# A minibinder against a Pseudomonadota glycoside hydrolase family protein

The target is a glycoside hydrolase family protein from Pseudomonadota.

Target sequence: MNRDLLEHELIADEGLKLRVYKDTVGKHTIGVGRNLDRVGGGLSEAEQKALHLTTQQLINGHSITQPQALLLLDNDIDEAVRQALREFPWWSRLSDPRQRALVNMVFNMGMHTLLTFTQTLAYLKAGEFALAAVNLAKSKWASQVGARSQRICDMIRVG

Starting binder sequence: MSERLRKIKEEAKELLWLGDFDPEKDSEEDLVELLKIVRKAFFKYYGIKMTPEFREVFREAYEEVYEEKLREAR

The two are predicted to dock like this:
């Protein structure tokens, strides 16, 4: 999978912010879409050590640098890829755009939500990419995220 | 209902709402499988073990989203 393309796509989709802000649903967010209110905490112990910062310091307004934001993004992509490999043994056999599309969805909604897309995932596993894209486009997620979903559906359909 | 349970129910409703289950087409067997997926997801990604309370919360979440999806389809 082309990580440079994925990183650029995620930065474009999520933005890059050096101070904590609240997203559209009120979650503390920093860097490239890193949710600090997620279950399990905002920064891991390793991340706090690497940044020399705590989650609470960020919530209190401490900024990060761009290299630190990219380190968090890199870790989030690693986690999303690990989850995709664990949940979808067929994911690694998809084309590069289709791999990036799924990781982008994991980034946006989380693996726990993506797993409920049972029919879309069945189509992807079967190689029915046009059907997968059509089905995904009908979801409430697609109407909620707008242009991001249109791009993701096109990536799945065209490959 | 406790604050923890309310938060879990709202998260379960959100993922069920966003997902692609179709209340007009899905069978009871599809429902059972969907609820298994939800329970596994919450255990795997939130460390929440299935108890009678959580099972009931997920069932309530499903029923509420089911009715809402049906209302929007009509």
């Amino acid at each position: 999978m082309n990580r440079d393309l994925l990183e650029h796509e995620l930065i474009a989709d999520e933005g890059l912010k050096l101070r904590v802000y609240k997203d559209t649903v009120g979650k503390h967010t920093i860097g490239v879409g890193r949710n600090l209110d997620r279950v399990g905490g905002g920064l891991s112990e390793a991340e706090q050590k690497a940044l020399h910062l705590t989650t609470q310091q960020l919530i209190n307004g401490h900024s990060i640098t761009q290299p630190q934001a990219l380190l968090l993004l890199d870790n989030d992509i690693d986690e999303a890829v690990r989850q995709a490999l664990r949940e979808f043994p067929w994911w690694s056999r998809l084309s590069d755009p289709r791999q990036r599309a799924l990781v982008n969805m994991v980034f946006n909604m989380g693996m726990h939500t993506l797993l409920t897309f049972t029919q879309t995932l069945a189509y992807l596993k079967a190689g029915e990419f046009a059907l997968a894209a059509v089905n995904l486009a009908k979801s409430k997620w697609a109407s909620q995220v707008g242009a991001r979903s249109q791009r993701i559906c096109d990536m799945i359909r065209v490959g | 209902m406790s604050e923890r349970l309310r938060k879990i129910k709202e998260e379960a409703k959100e993922l069920l709402w966003l997902g692609d289950f179709d209340p007009e087409k899905d069978s009871e067997e599809d429902l059972v499988e969907l609820l298994k997926i939800v329970r596994k997801a919450f255990f795997k990604y939130y460390g929440i073990k299935m108890t009678p309370e959580f099972r009931e919360v997920f069932r309530e979440a499903y029923e509420e989203v089911y009715e809402e999806k049906l209302r929007e389809a009509r």

Nothing here was measured: every structure and outcome is a computational prediction.

## Ala41Lys

Ala41Lys, in the binder's second helix, brings a large predicted loss against the starting design, the first template. Alanine rests against the target's His112, whereas the lysine candidate finds no reliable binding mode. A second positive charge one turn from binder Lys44, which already lies near target Arg86, may be unfavorable.

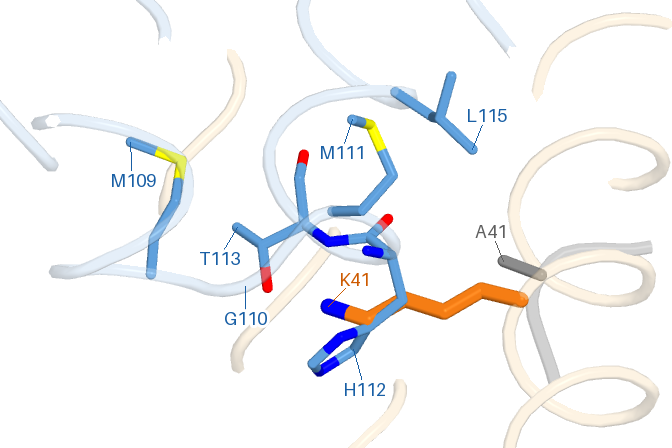
Ala41Lys is overlaid on the template's pose near target His112 and Leu115, with the old side chain gray, the new one orange and target residues blue. Dashes in these pictures mark polar contacts in a single prediction; some don't hold up in repeat predictions, and the text doesn't count them.

## Leu15Tyr, Leu34Ile, Ile37Val and Tyr45Glu

Together these replacements score far below the template. The original aliphatic side chains cover target Thr113, Leu115 and Thr116, while binder Tyr45 lies against Gln83, Met111 and His112 and hydrogen-bonds to Glu87. Glutamate could repel Glu87, but the candidate's placement is uncertain and no single replacement can be blamed.

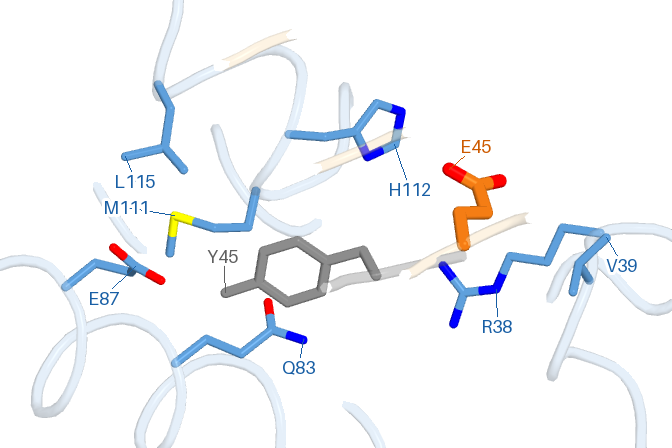
Tyr45Glu is shown with target Gln83, Glu87, Met111 and His112.

## Leu18Ala, Gly19Ala, Tyr46Ile and Glu72Arg

Predicted affinity decreases sharply with this set, and the model cannot dock the candidate reliably. Shortening binder Leu18 removes bulk that meets target Thr113 and Trp141, while arginine reverses the charge paired with target Lys140. The candidate also alters a loop glycine and the tyrosine beside target His112, so the causes cannot be separated.

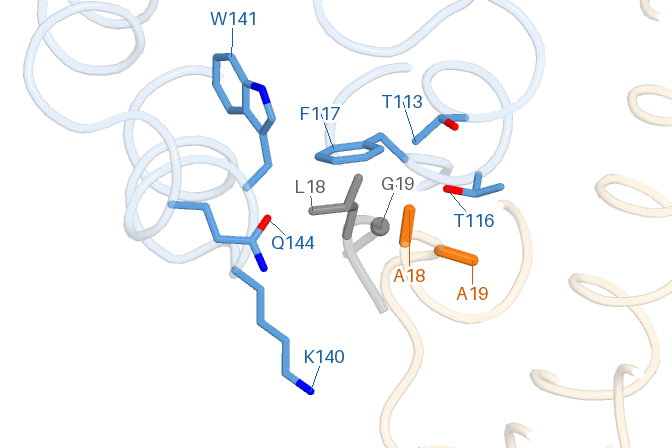
Leu18Ala and Gly19Ala appear with target Thr113, Thr116, Phe117 and Trp141.

## Glu72Met

Glu72Met underperforms in silico. Glutamate, in the binder's third helix, forms a salt bridge with target Lys140 that neutral methionine cannot make. No dependable complex emerges, but the result suggests that Lys140 favors an acidic partner.

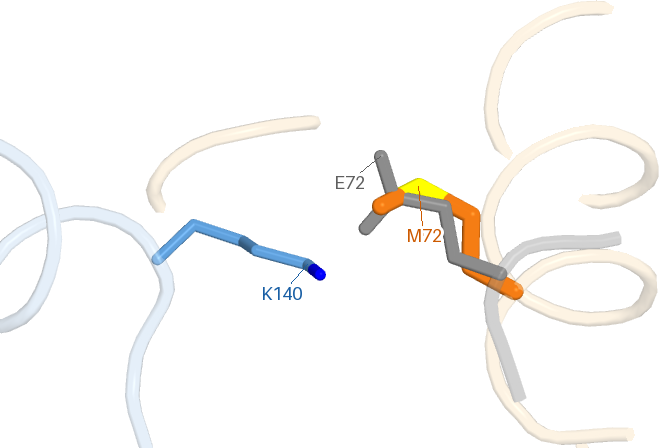
Glu72Met is drawn with target Lys140.

## Tyr46Met

Tyr46Met yields a large predicted gain and becomes the template. Tyrosine, in the second helix, contacts target Val39 and His112 and hydrogen-bonds to the latter. Methionine keeps only the packing against His112, while neighboring binder Tyr45 now reaches target Leu115. A slimmer, flexible side chain may let the helix settle better, outweighing the lost hydrogen bond.

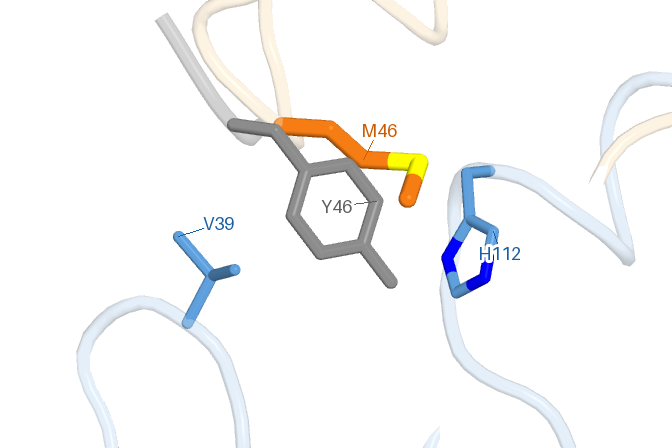
Tyr46Met is shown beside target Val39 and His112.

## Leu18Ile

With Leu18Ile, in the first helix, predicted affinity decreases. Isoleucine still meets target Thr113 and Trp141 and adds a main-chain hydrogen bond with Trp141, but the backbone of binder Leu15 loses its bond to target Thr116. Branching close to the backbone may shift this stretch of helix unfavorably.

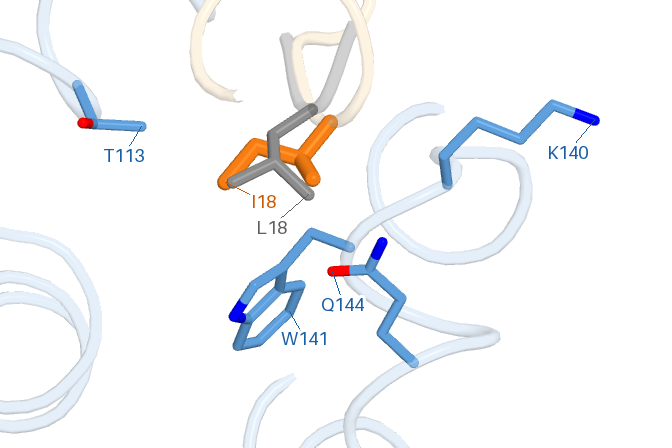
Leu18Ile appears among target Thr113, Lys140, Trp141 and Gln144.

## Asp20Asn

The Asp20Asn candidate scores far below the template. From the loop after the binder's first helix, aspartate hydrogen-bonds to the backbone of target Thr118, Gln119 and Thr120, and also to the Thr120 and Asn135 side chains. Asparagine retains the side-chain bonds but loses those to the backbone, and binder Leu15 again releases target Thr116. A carboxylate accepts hydrogen bonds through both oxygens, which probably suits this run of backbone NH groups better than a neutral amide does.

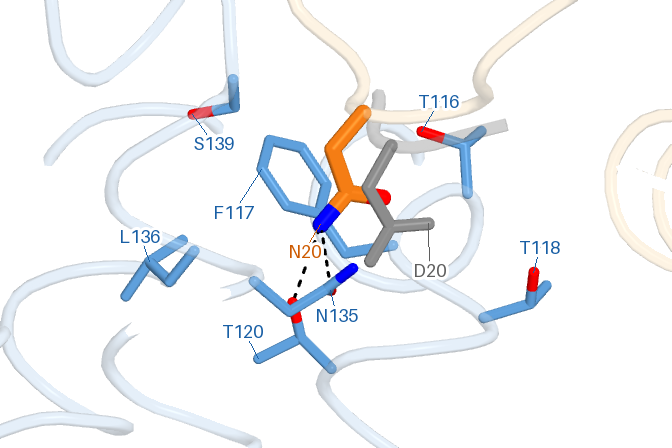
Asp20Asn is drawn with target Phe117, Thr118, Thr120 and Asn135.

## Val38Leu

Val38Leu outperforms the template in silico and is carried forward. Either residue only grazes target Thr116, so direct contact does not explain the gain. Nearby, binder Ile37 reaches Thr116, Lys40 meets Leu115 and Tyr45 hydrogen-bonds to Arg86, although Leu15 loses its packing against Thr116. Leucine may act by adjusting how the second helix sits.

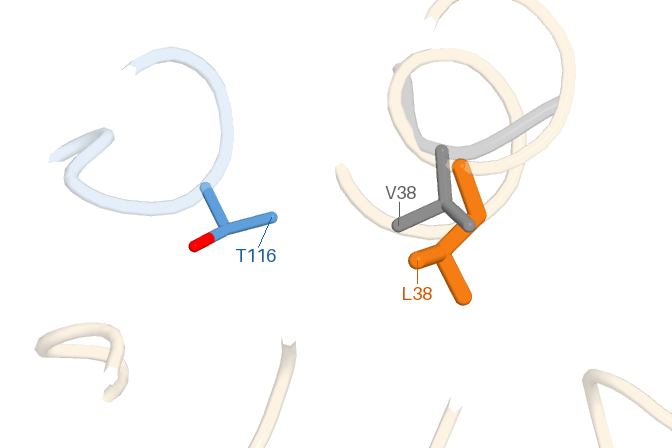
Val38Leu is shown next to target Thr116.

## Glu11Gln, Leu15Ala, Trp17Glu and Lys44Tyr

This combination gives a predicted gain and becomes the template. Binder Glu17 forms a salt bridge with target Lys140, which tryptophan merely lay against. Tyr44 keeps contact with target Arg86 without lysine's like charge, at the cost of a salt bridge to Glu87. Ala15 preserves the Thr113 contact and the backbone bond to Thr116, while binder Phe42 now meets His112. Gln11 only brushes target Lys27. Better charge matching is a plausible explanation, though no replacement is isolated.

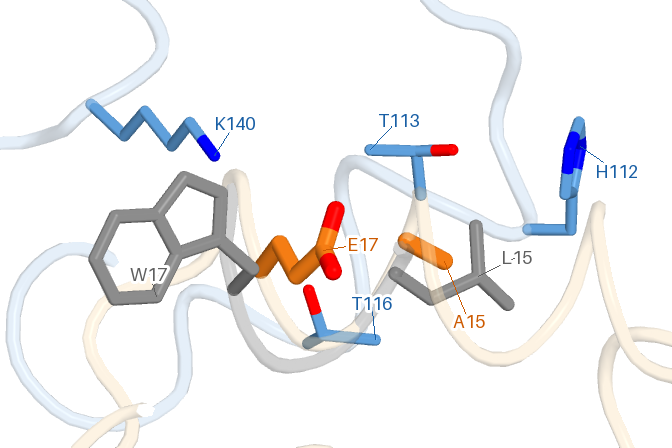
Leu15Ala and Trp17Glu appear with target His112, Thr113, Thr116 and Lys140.

## Ala15Gly, Asp20Ala, Leu34Met and Phe42Leu

A large predicted loss follows these replacements, with no trustworthy binding mode. Alanine cannot supply the hydrogen bonds of binder Asp20, making it a likely contributor. However, the other replacements alter residues that touch target Thr113, Thr116 and His112, and may share responsibility.

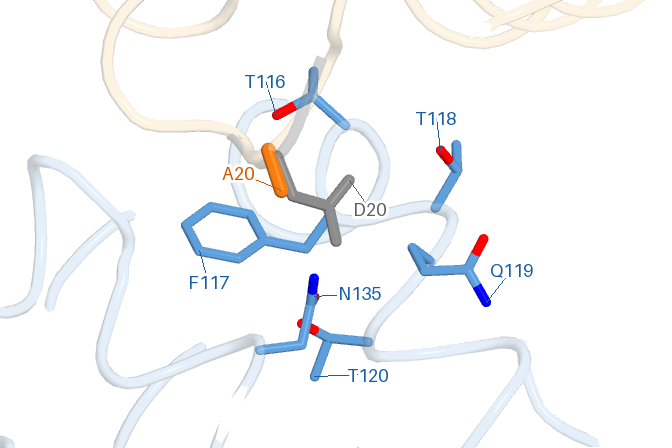
Asp20Ala is drawn with target Thr118, Gln119, Thr120 and Asn135.

## Gln11Glu, Glu24Pro, Glu28Pro and Ala41Lys

This candidate scores about level with the template, which stays. Binder Glu11 pairs with target Lys27, and neither proline makes lasting target contact. Lys41 trades alanine's His112 contact for Leu115 and a salt bridge with Glu87, but approaches the like-charged Arg86. Meanwhile, binder Leu34 and Ile37 lose their packing. Lys41 is tolerated here, unlike earlier, perhaps because Lys44 is gone, although several other residues also differ.

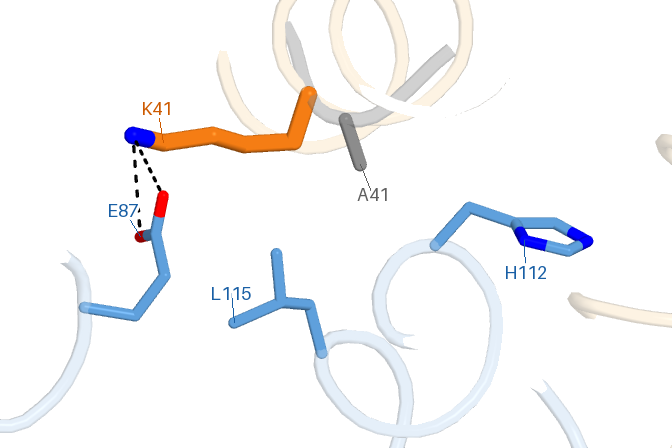
Ala41Lys is shown with target Glu87, His112 and Leu115.

## Asp26Tyr

Asp26Tyr underperforms by a wide margin in silico. This loop aspartate has no persistent target contact, and the tyrosine candidate cannot be placed with confidence, so contacts offer no explanation. Aspartate may help shape the binder's own loop.

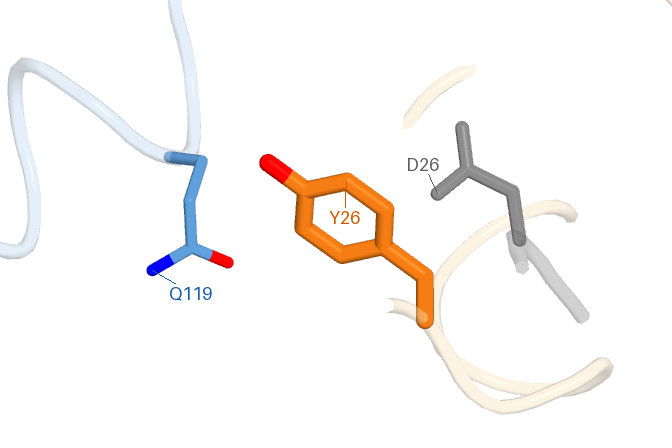
Asp26Tyr is overlaid on the template's pose, with target Gln119 drawn.

## Gln11His, Ala15Gln, Leu34Phe and Leu38His

Predicted affinity decreases steeply for this candidate, whose orientation is left unresolved. Binder Ala15, Leu34 and Leu38 all border target Thr116. Larger or more polar side chains could crowd that patch or disturb the binder's core, but their individual effects are unknown.

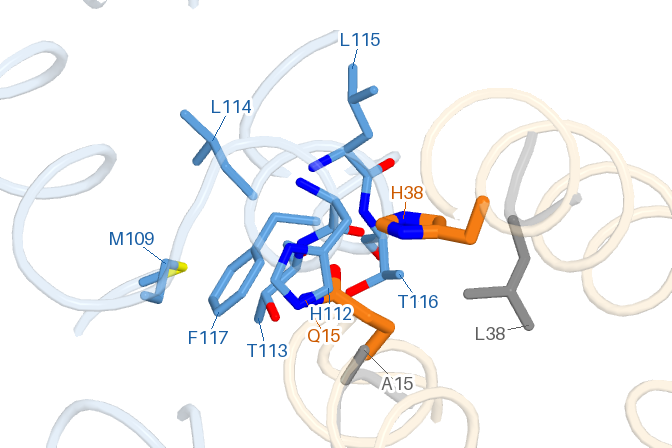
Ala15Gln and Leu38His are overlaid on the template's pose near target His112, Thr113 and Thr116.

## Leu18Phe, Leu38Met, Tyr44Phe and Tyr45Ser

These replacements produce a large predicted loss, and the binder shifts on the target. Phe18 extends its contacts to target Phe117 and Gln144, and Met38 meets His112 and Thr116. However, Phe44 leaves target Arg86 for Val39, Ser45 gives up tyrosine's contacts with Gln83, Glu87 and Met111, and binder Met46 leaves His112. The added packing apparently cannot offset displacement of the second helix.

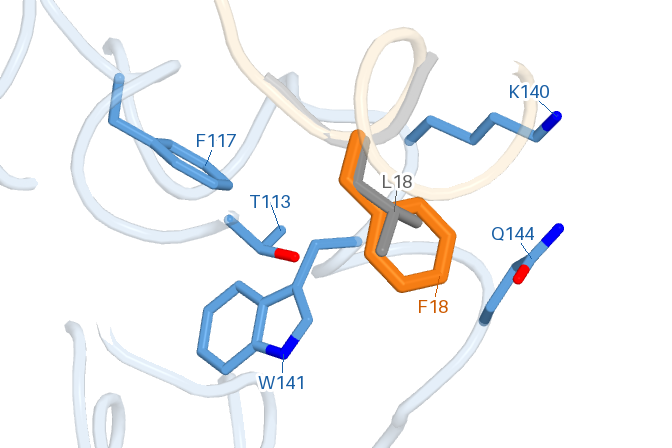
Leu18Phe appears among target Thr113, Phe117, Lys140, Trp141 and Gln144.

## Tyr45Gly

On its own, Tyr45Gly scores far below the template. Glycine loses the packing against target Gln83, Glu87 and Met111, along with the hydrogen bond to Glu87, and binder Met46 separates from His112. New backbone bonds from the binder's loop to target Thr116 do not compensate. The tyrosine seems to anchor this end of the helix, consistent with the losses in the Glu45 and Ser45 candidates.

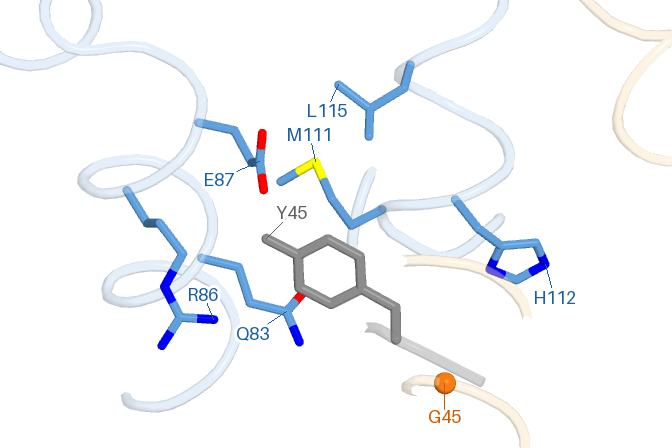
Tyr45Gly is drawn with target Gln83, Arg86, Glu87 and Met111.

## Asp20Trp

Asp20Trp causes a large predicted loss. Tryptophan holds none of aspartate's target contacts, the binder moves, and its Leu34 leaves target Thr116. Like asparagine and alanine, it lacks the carboxylate that this site appears to require, and its bulk is probably an added obstacle.

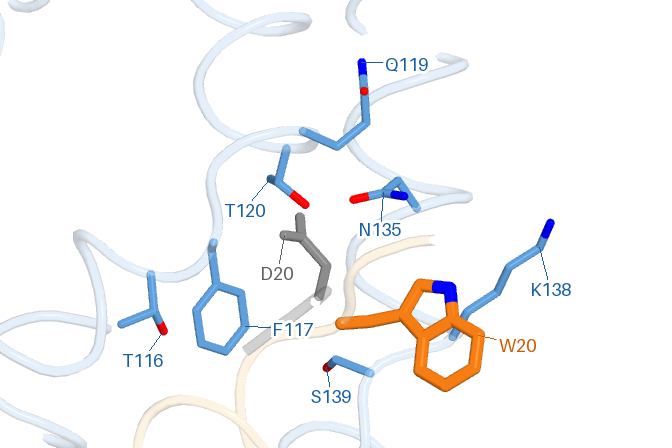
Asp20Trp is shown with target Phe117, Gln119, Thr120 and Asn135.

## The final design and what the target favors

The best design carries Glu11Gln, Leu15Ala, Trp17Glu, Val38Leu, Lys44Tyr and Tyr46Met. It far outperforms the starting binder in silico, and its interface is modelled with confidence.

Final binder sequence: MSERLRKIKEQAKEALELGDFDPEKDSEEDLVELLKILRKAFFYYMGIKMTPEFREVFREAYEEVYEEKLREAR

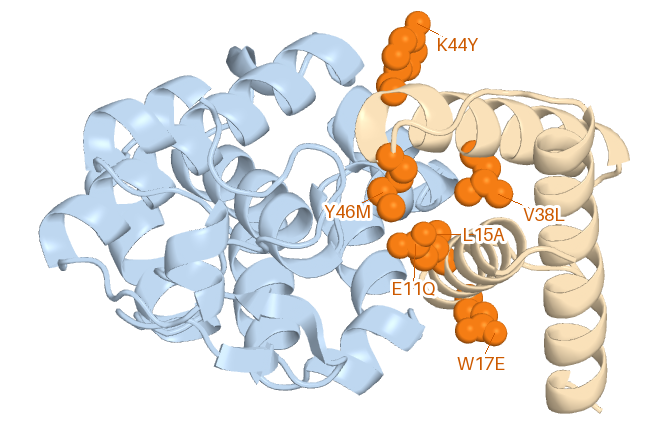
The final complex shows the target in pale blue, the binder in pale orange and the side chains that differ from the start as orange spheres.

The predictions favor two anchors on the binder: aspartate at position 20, accepting hydrogen bonds from the target's Thr118–Thr120 backbone, and tyrosine at 45, lying against Gln83 and Met111 while bonding to Glu87. Around them, they prefer leucine to isoleucine at 18 beside Trp141, methionine to tyrosine at 46 beside His112, and leucine to valine at 38. Binder Ala15, Leu34, Ile37, Ala41 and Phe42 complete a nonpolar face over target His112, Thr113, Leu115 and Thr116.

Target Lys140 appears to want an acidic partner, supplied in the final design by binder Glu17, and Arg86 is well served by neutral Tyr44, although both replacements were tried only in combination. The predictions argue against removing the carboxylate at binder position 20, shrinking Tyr45, clustering positive charges near target Arg86, or treating a residue such as binder Asp26 as expendable because it lacks target contacts.